Target, the DUF4326 domain-containing protein from Actinomycetes: MRTTVIDLHGRRDHPAYDPALNPNVIYIGRYQGWGAGRILLGHPLGNPFSVKRFGLYESLVKYADWLFSDAERVVLARSLRGKTLGCWCLDTRPACHGLIVAAVADDDLGRIAAVLELALEARP

Starting binder, a nanobody and the first baseline: QVQLQESGGGLVQAGGSLRLSCAASGSDFSRSIMGWYRQAPGKQREFVAISPIGGTIYAGSVKGRFTISRDNAKNTVYLQMNSLEPEDTAVYYCNVRTRRRDYWGQGTQVTVSA

Structure prediction before any mutation:
């Protein structure tokens, strides 16, 4: 069973905005609010290390360390196995924290390092 | 021909220390992500530590006890394992991740007796 990550840009009618449409899509980003009363509550596994502040690679290195520093975060990530994870990152970036969560959910030994390599190759 | 040569495994009493080494040859891996994984009998392989450029990431079960380090000039990654517990008993595998391929060592046995 494979956990996947999708980009939510351009998908205002996407199930992540309306959970009744597709309960298998889990928003894993930070709190989002915009006009017309639509909000997404932040997920506990949302990335607390701003890409704008740290850059993509350093943010994801900090994120992976943070994720593994708490056994409850690892348990939560594993509970997402087989779900589709939604975030805002992959429209413009080659990697995001959601790919790290998916690797943990699928217990895929090499995929975490692969995600970090994608981010490293994107460094200016 | 890329080759990974692990060394440093063995039998040690609980509370003891071991240092694992993994020398990579056949290419320059100074910009690669290197790491250590382990597999206990009857369990899936789990990550122990990885050394991305500019950082280290540890599994929670080993943080504070294990230290990953690397010597880019020698294409070698190390795992210093302190305060070993019987639960650390496993085959430990060296891993090198490049843009093109994922390379694995043959593994080195670490056995921690009570």
């Amino acid at each position: 069973m494979r956990t996947t990550v999708i980009d939510l840009h351009g998908r205002r009618d996407h199930p992540a905005y309306d959970p009744a449409l597709n309960p298998n899509v889990i928003y894993i980003g930070r709190y989002q609010g915009w006009g017309a009363g639509r909000i997404l509550l932040g997920h506990p596994l949302g990335n607390p290390f701003s890409v704008k502040r740290f850059g993509l690679y350093e943010s994801l290195v900090k994120y992976a360390d943070w994720l593994f520093s708490d056994a409850e975060r690892v348990v939560l990530a594993r509970s997402l196995r087989g779900k589709t994870l939604g975030c805002w990152c992959l429209d413009t970036r080659p990697a995001c924290h959601g790919l790290i969560v998916a690797a943990v959910a699928d217990d895929d030994l090499g995929r975490i390092a692969a995600v970090l390599e994608l981010a490293l190759e994107a460094r200016p | 021909q890329v080759q990974l040569q692990e060394s440093g495994g063995g039998l040690v009493q609980a509370g003891g220390s071991l240092r694992l080494s993994c020398a990579a040859s056949g290419s320059d891996f100074s910009r690669s992500i290197m790491g250590w994984y382990r597999q206990a009998p009857g369990k899936q392989r789990e990550f122990v530590a990885i050394s991305p450029i500019g950082g280290t990431i540890y599994a929670g079960s080993v943080k504070g006890r294990f230290t990953i380090s690397r010597d880019n000039a020698k294409n070698t990654v190390y795992l210093q394992m302190n305060s070993l517990e019987p639960e650390d008993t496993a085959v430990y595998y060296c891993n090198v991740r490049t843009r093109r391929r994922d390379y694995w060592g043959q593994g080195t046995q670490v056995t921690v007796s009570a």

Everything below, structures and rankings alike, comes from computer predictions judged at the modelled interface, not from measurements. Residues are numbered sequentially along each chain.

## Candidate 1: I33T/I57Y

Two changes are made to the starting nanobody: Ile33 in CDR1 becomes Thr, and Ile57 in CDR2 becomes Tyr. How does the pair compare with the baseline?

Result: The candidate ranks lower, so the baseline stands. In the baseline, the binder's Ile33 sits against the target's Ala113, Leu116 and Glu117, while Ile57 rests on Val61, Ala64 and Asp65. With both changed, the model no longer places the binder reliably, so there are no new contacts to read. Both changes put a hydroxyl group where a purely greasy side chain had been, which may suit these surfaces less well, but the pair cannot show which change matters more.

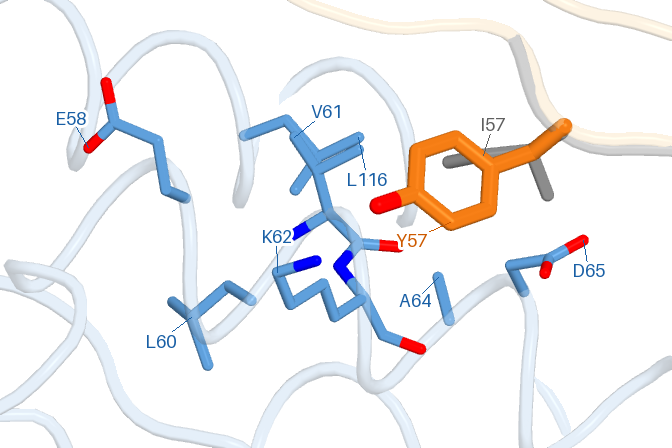
Close-up of I57Y laid onto the earlier design's pose, with the old side chain gray, the new one orange and target residues including Val61, Ala64 and Asp65 blue. Here and below, any dashes link polar atoms that lie close in one sampled model; the text counts only contacts that most of the models share.

## Candidate 2: G55Q

Gly55 in CDR2 has no side chain. What happens if it gains the long, polar one of Gln?

Result: This change ranks lower and is not kept. Gly55 makes only marginal contact with the target's Val61, so little is lost directly. The Gln55 version has no dependable predicted pose, and the contacts do not explain why.

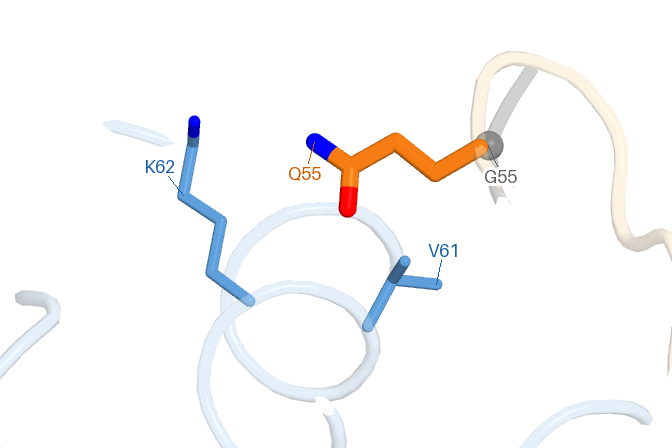
Close-up of G55Q, with the target's Val61 and Lys62.

## Candidate 3: I57S

Here Ile57 in CDR2 is changed alone, to the small, polar Ser. Does the interface tolerate it?

Result: No; I57S is predicted to destabilize the complex, and the baseline is unchanged. Ile57 covers the target's Val61, Ala64 and Asp65, and the Ser57 model gives no trustworthy placement to compare with it. A likely reason is that Ser is too small and too polar to replace the greasy surface Ile offers to Val61 and Ala64.

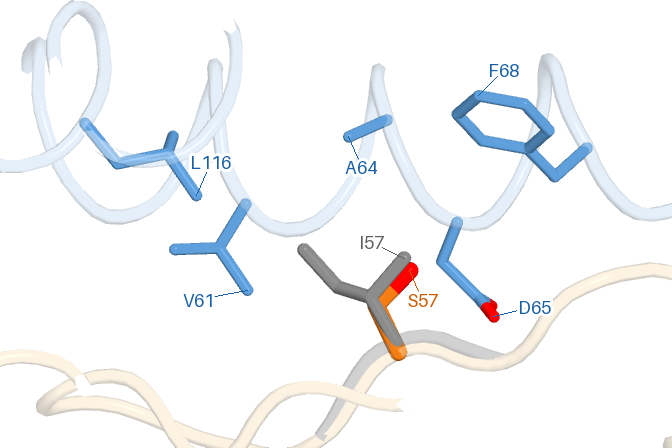
Close-up of I57S laid onto the earlier design's pose, with the target's Val61, Ala64, Asp65, Phe68 and Leu116.

## Candidate 4: P52A

Pro52 in CDR2 is trimmed to Ala. Is the smaller residue a gain or a loss?

Result: The candidate ranks higher and becomes the new baseline. Pro52 touches the target's Val61 and Leu116; Ala52 keeps only Val61. Elsewhere, the binder's Ile50 now reaches Ile112, and the backbone of Tyr58 hydrogen-bonds to Asp65. Perhaps the smaller side chain lets its neighbors settle closer, so that one lost contact is repaid by two others.

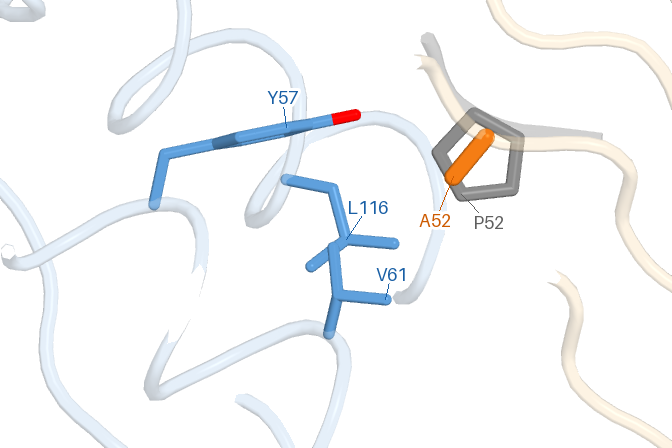
Close-up of P52A, with the target's Tyr57, Val61 and Leu116.

## Candidate 5: T98R/D102E

Two CDR3 changes come together: Thr98 becomes Arg, and Asp102 becomes Glu. One adds a positive charge; the other keeps its negative charge on a longer side chain. What is their joint effect?

Result: Together they are predicted to stabilize the complex, and both are carried forward. The contacts change very little. Residue 98 only grazes the target's Glu117 before and after, and Glu102 makes slight contact with Gly110 where Asp102 had no steady partner. A positive Arg near the negative Glu117 could help through charge, but the two changes are not separated, so neither can claim the gain.

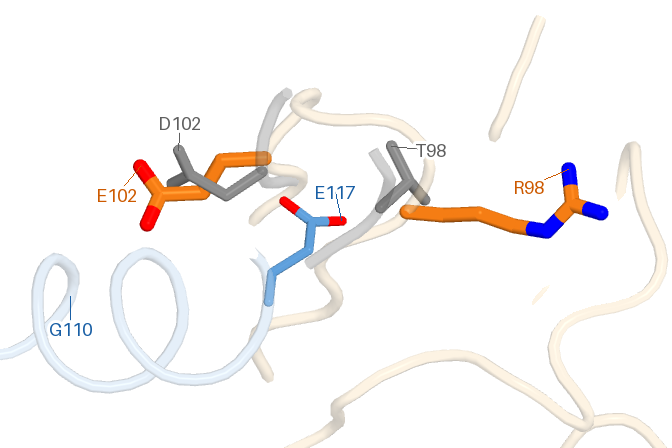
Close-up of T98R and D102E, with the target's Gly110 and Glu117.

## Candidate 6: R99N

Arg99 in CDR3 becomes Asn, which is shorter and uncharged. How much does the interface depend on the Arg side chain?

Result: Very little, it seems: the candidate ranks level with the baseline, which is retained. In both versions, residue 99 hydrogen-bonds to the target's Glu117 through its own backbone. That bond does not use the side chain, which probably explains why the swap is neutral.

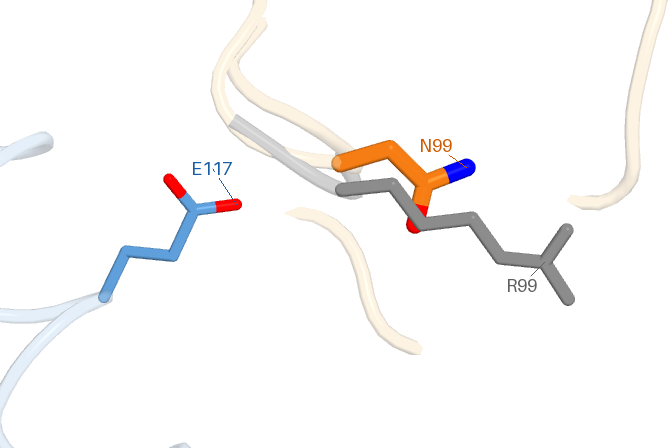
Close-up of R99N, with the target's Glu117.

## Candidate 7: I33T

Ile33 in CDR1 is now changed to Thr by itself. Can a smaller, partly polar residue do the same work?

Result: The candidate ranks far lower, and Ile33 stays. Ile33 lies against the target's Ala113, Leu116 and Glu117; Thr33 holds on to Ala113 alone. The binder's Ala52 also loses its contact with Val61. The likely cause is that Thr offers less greasy surface to this patch.

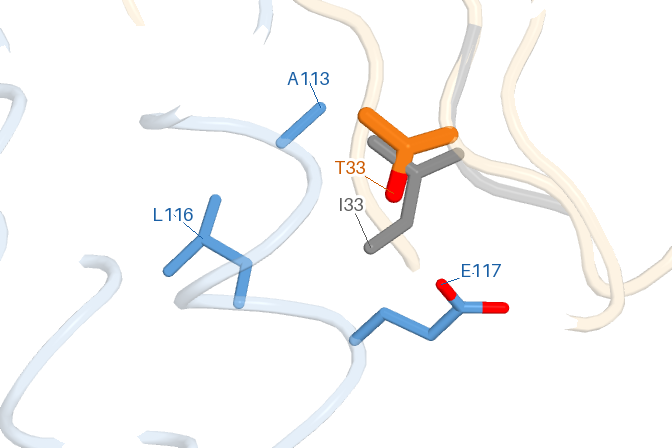
Close-up of I33T, with the target's Ala113, Leu116 and Glu117.

## Candidate 8: I33Y/I53E

Ile33 in CDR1 becomes the large, aromatic Tyr, while Ile53 in CDR2 becomes the negatively charged Glu. Where does this pair rank?

Result: Far below the baseline, which does not change. Ile33 makes the contacts just described, and Ile53 packs against the target's Tyr57 and Leu120 while its backbone hydrogen-bonds to Tyr57. The changed binder has no reliable modelled pose. A charge facing Leu120 is plausibly unwelcome, but the two changes were made together, and the blame cannot be divided.

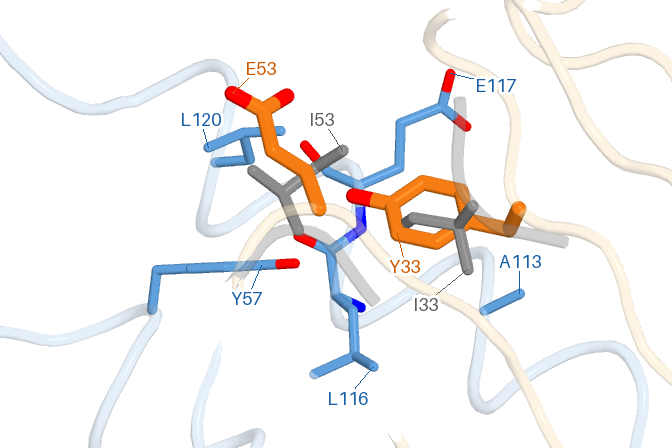
Close-up of I33Y and I53E, with the target's Tyr57, Ala113, Leu116, Glu117 and Leu120.

## Candidate 9: Y58W

Tyr58 in CDR2 is exchanged for Trp, a larger aromatic residue. Is one ring as good as another here?

Result: Not in this model: Y58W ranks lower and is dropped. The backbone of Tyr58 hydrogen-bonds to the target's Asp65. With Trp58 that bond is gone, leaving only a faint touch on Phe68. The lost bond fits the lower rank, and Trp's bulk may be what disturbs it.

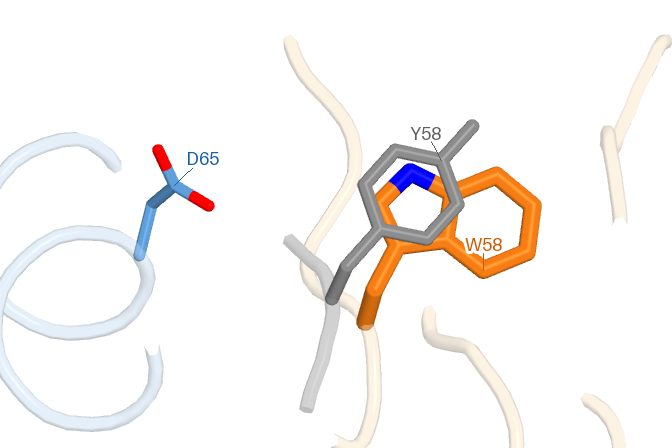
Close-up of Y58W, with the target's Asp65.

## Candidate 10: Y58R

The same Tyr58 now becomes Arg, long and positively charged. Does it fare differently from the baseline's Tyr?

Result: It does, ranking higher, and Arg58 joins the baseline. The backbone hydrogen bond to the target's Asp65 is kept, and the binder's Gln44 gains a hydrogen bond to Arg78. No salt bridge from Arg58 appears in the model, though a positive charge near the acidic Asp65 may still be favorable.

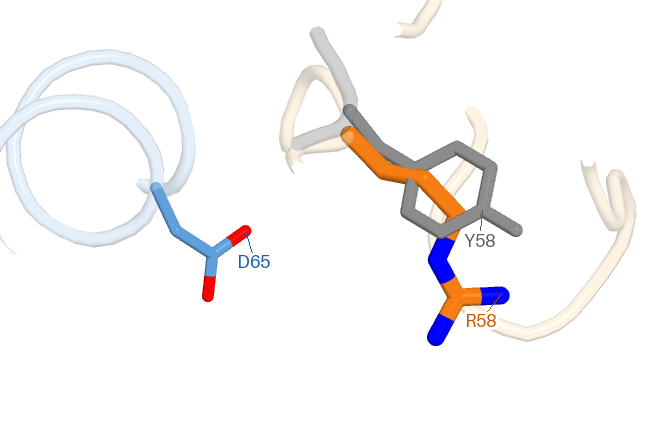
Close-up of Y58R, with the target's Asp65.

## Candidate 11: M34V

Met34 in CDR1 becomes Val, one greasy residue for another. Does the ranking respond?

Result: Hardly at all; the two are about equal, and Met34 is retained. Neither residue has a steady contact with the target. Nearby, the binder's Ile53 gains Leu120 while Ile50 loses Ile112. The swap keeps the position apolar and away from the target, which may be why little changes.

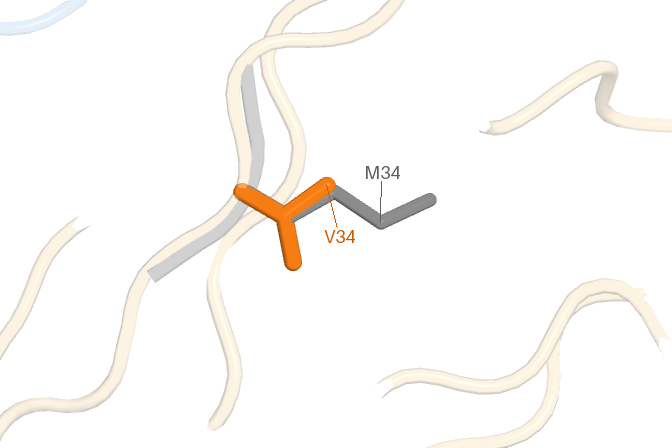
Close-up of M34V, where no target residue is close enough to be drawn.

## Candidate 12: A52F

Position 52 in CDR2, now Ala, receives the large aromatic ring of Phe. Does more surface mean a better interface?

Result: No. The candidate ranks far lower, and Ala52 remains. Phe52 does touch more of the target, adding Leu116 to Val61, but the whole pose shifts. Phe47, Ile50 and Ile57 of the binder pick up Leu109, Ala113 and Phe68 respectively. In exchange, Tyr37 loses both its packing on Leu109 and its hydrogen bond to that residue's backbone, and Gln44 loses Arg78. The ring is probably too bulky for the baseline's arrangement.

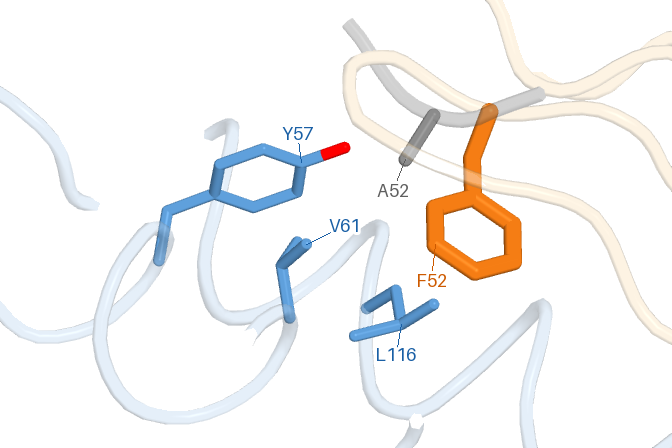
Close-up of A52F, with the target's Tyr57, Val61 and Leu116.

## Candidate 13: I57V

Ile57 in CDR2 is shortened to Val, still greasy but slightly smaller. Is that close enough?

Result: Not quite, as I57V is predicted to destabilize the complex and is set aside. Val57 still meets the target's Ala64 and Asp65 but no longer Val61. The binder's Ile53 also loses Tyr57, and Arg97 loses Glu117. Val's smaller size is a reasonable explanation for the missing Val61 contact.

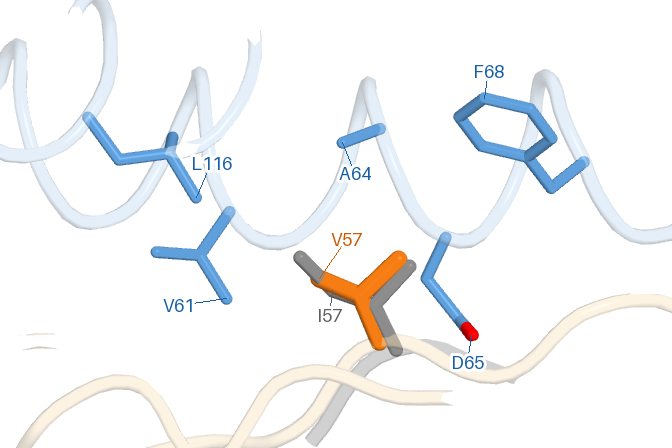
Close-up of I57V, with the target's Val61, Ala64, Asp65, Phe68 and Leu116.

## Candidate 14: A59T/R99L

Ala59 in CDR2 becomes Thr, and Arg99 in CDR3 becomes Leu. What do the two do in combination?

Result: The pair ranks lower, and neither change is adopted. Their own contacts look the same as before: residue 59 barely reaches the target's Phe68, and the backbone of residue 99 still bonds to Glu117. The losses lie elsewhere, where Gln44 gives up Arg78 and Ile50 gives up Ile112. The contacts do not show which change is responsible.

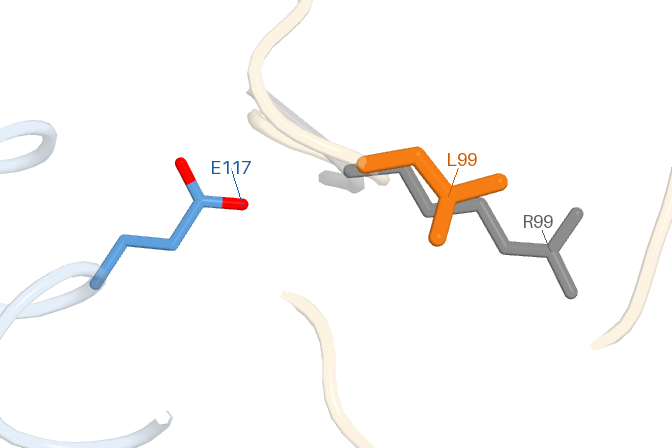
Close-up of R99L, with the target's Glu117.

## Candidate 15: G55Y

Gly55 in CDR2 now receives a Tyr side chain. What does an aromatic ring do at this position?

Result: It is predicted to stabilize the complex, and Tyr55 enters the baseline. Where Gly55 only brushed the target's Val61, Tyr55 packs against Tyr57, Glu58 and Val61. There are small trades: Ile53 gains Leu120 but loses Tyr57, and Ala52 loses Val61. The broad ring probably supplies contact surface that Gly could not.

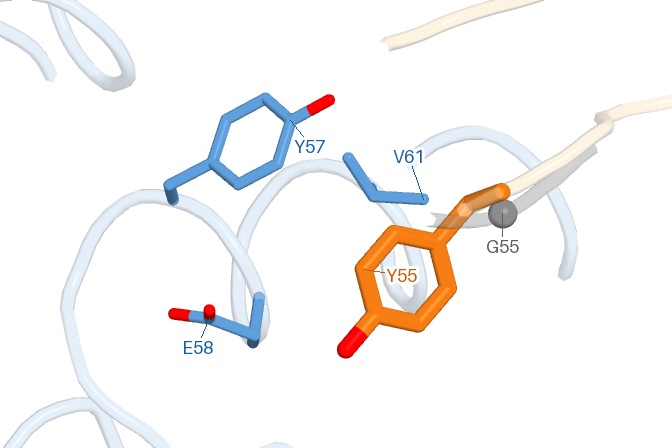
Close-up of G55Y, with the target's Tyr57, Glu58 and Val61.

## Candidate 16: Y55K

Tyr55 becomes Lys, trading the ring for a flexible, positively charged chain. Can charge replace aromatic surface?

Result: The candidate ranks lower, so Tyr55 stays. Lys55 keeps the target's Val61 but loses Tyr57 and Glu58. Even with an acidic Glu58 close by, Lys's charge does not seem to make up for the missing ring.

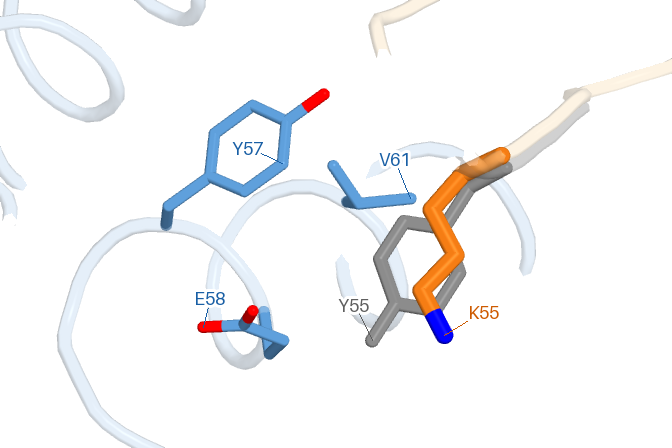
Close-up of Y55K, with the target's Tyr57, Glu58 and Val61.

## Candidate 17: N95V

Asn95, at the start of CDR3, becomes the greasy Val. Does this edge of the interface care?

Result: Strongly, by prediction: the candidate ranks far lower, and Asn95 is kept. Yet Asn95 only skims the target's Ala113, and Val95 has no steady contact at all. So slight a difference does not explain so large a drop; Asn's polar group may matter within the nanobody itself.

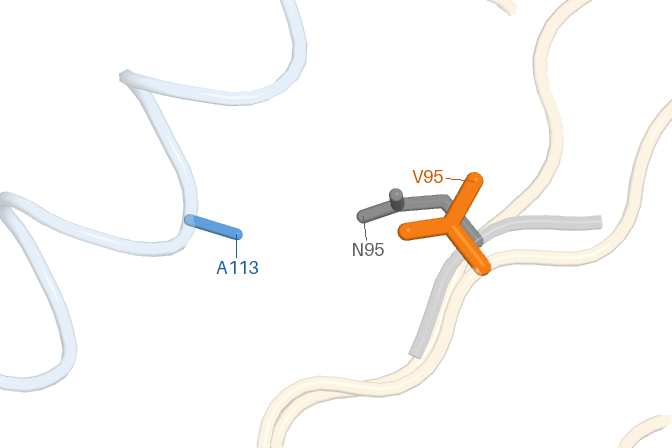
Close-up of N95V, with the target's Ala113.

## The best design

The overall best is the baseline left after the last candidate. It carries P52A, G55Y, Y58R, T98R and D102E, and it ranks far above the starting nanobody.

Final sequence: QVQLQESGGGLVQAGGSLRLSCAASGSDFSRSIMGWYRQAPGKQREFVAISAIGYTIRAGSVKGRFTISRDNAKNTVYLQMNSLEPEDTAVYYCNVRRRRREYWGQGTQVTVSA

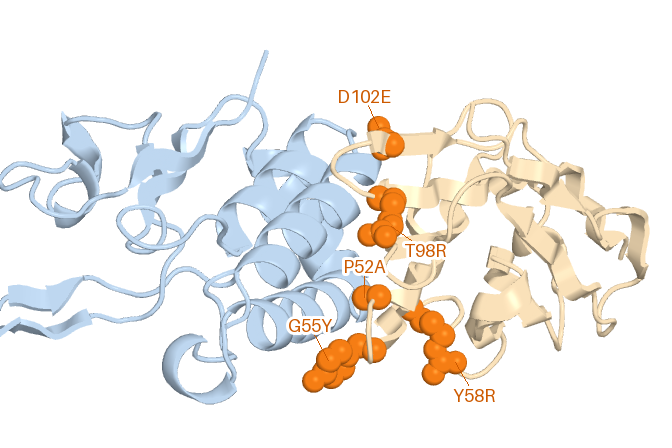
The whole final complex, with the target pale blue, the binder pale orange and the side chains that differ from the start shown as orange spheres.

## What this target wants from a binder

The predictions favor a greasy core in the binder's CDR1 and CDR2. Ile33 faces the target's Ala113, Leu116 and Glu117, and Thr there is strongly disfavored. Ile57 covers Val61, Ala64 and Asp65; Ser and even Val rank lower. Ile53 meets Leu120, and Glu there fared badly, though only alongside a change at Ile33.

Size matters position by position. Residue 52 should be small: Ala outranks Pro, and Phe shifts the pose. Residue 55 favors the aromatic Tyr, which beats both Gly and Lys. At 58, Arg outranks Tyr, while Trp loses the backbone bond to Asp65.

The target's acidic residues appear to suit positive partners. In the final model, Lys63 pairs with Asp65, Arg97 with Glu117 and Arg100 with Glu121, though none of these three was varied. Arg98 fits the same pattern, but it arrived together with D102E. At 99 the backbone makes the contact, so Asn does as well as Arg; Leu was tried only with A59T, and that pair ranked lower.

What to avoid, then, is polar or shortened side chains in the greasy core, bulk at 52, and Val at Asn95, whose importance the contacts leave unexplained.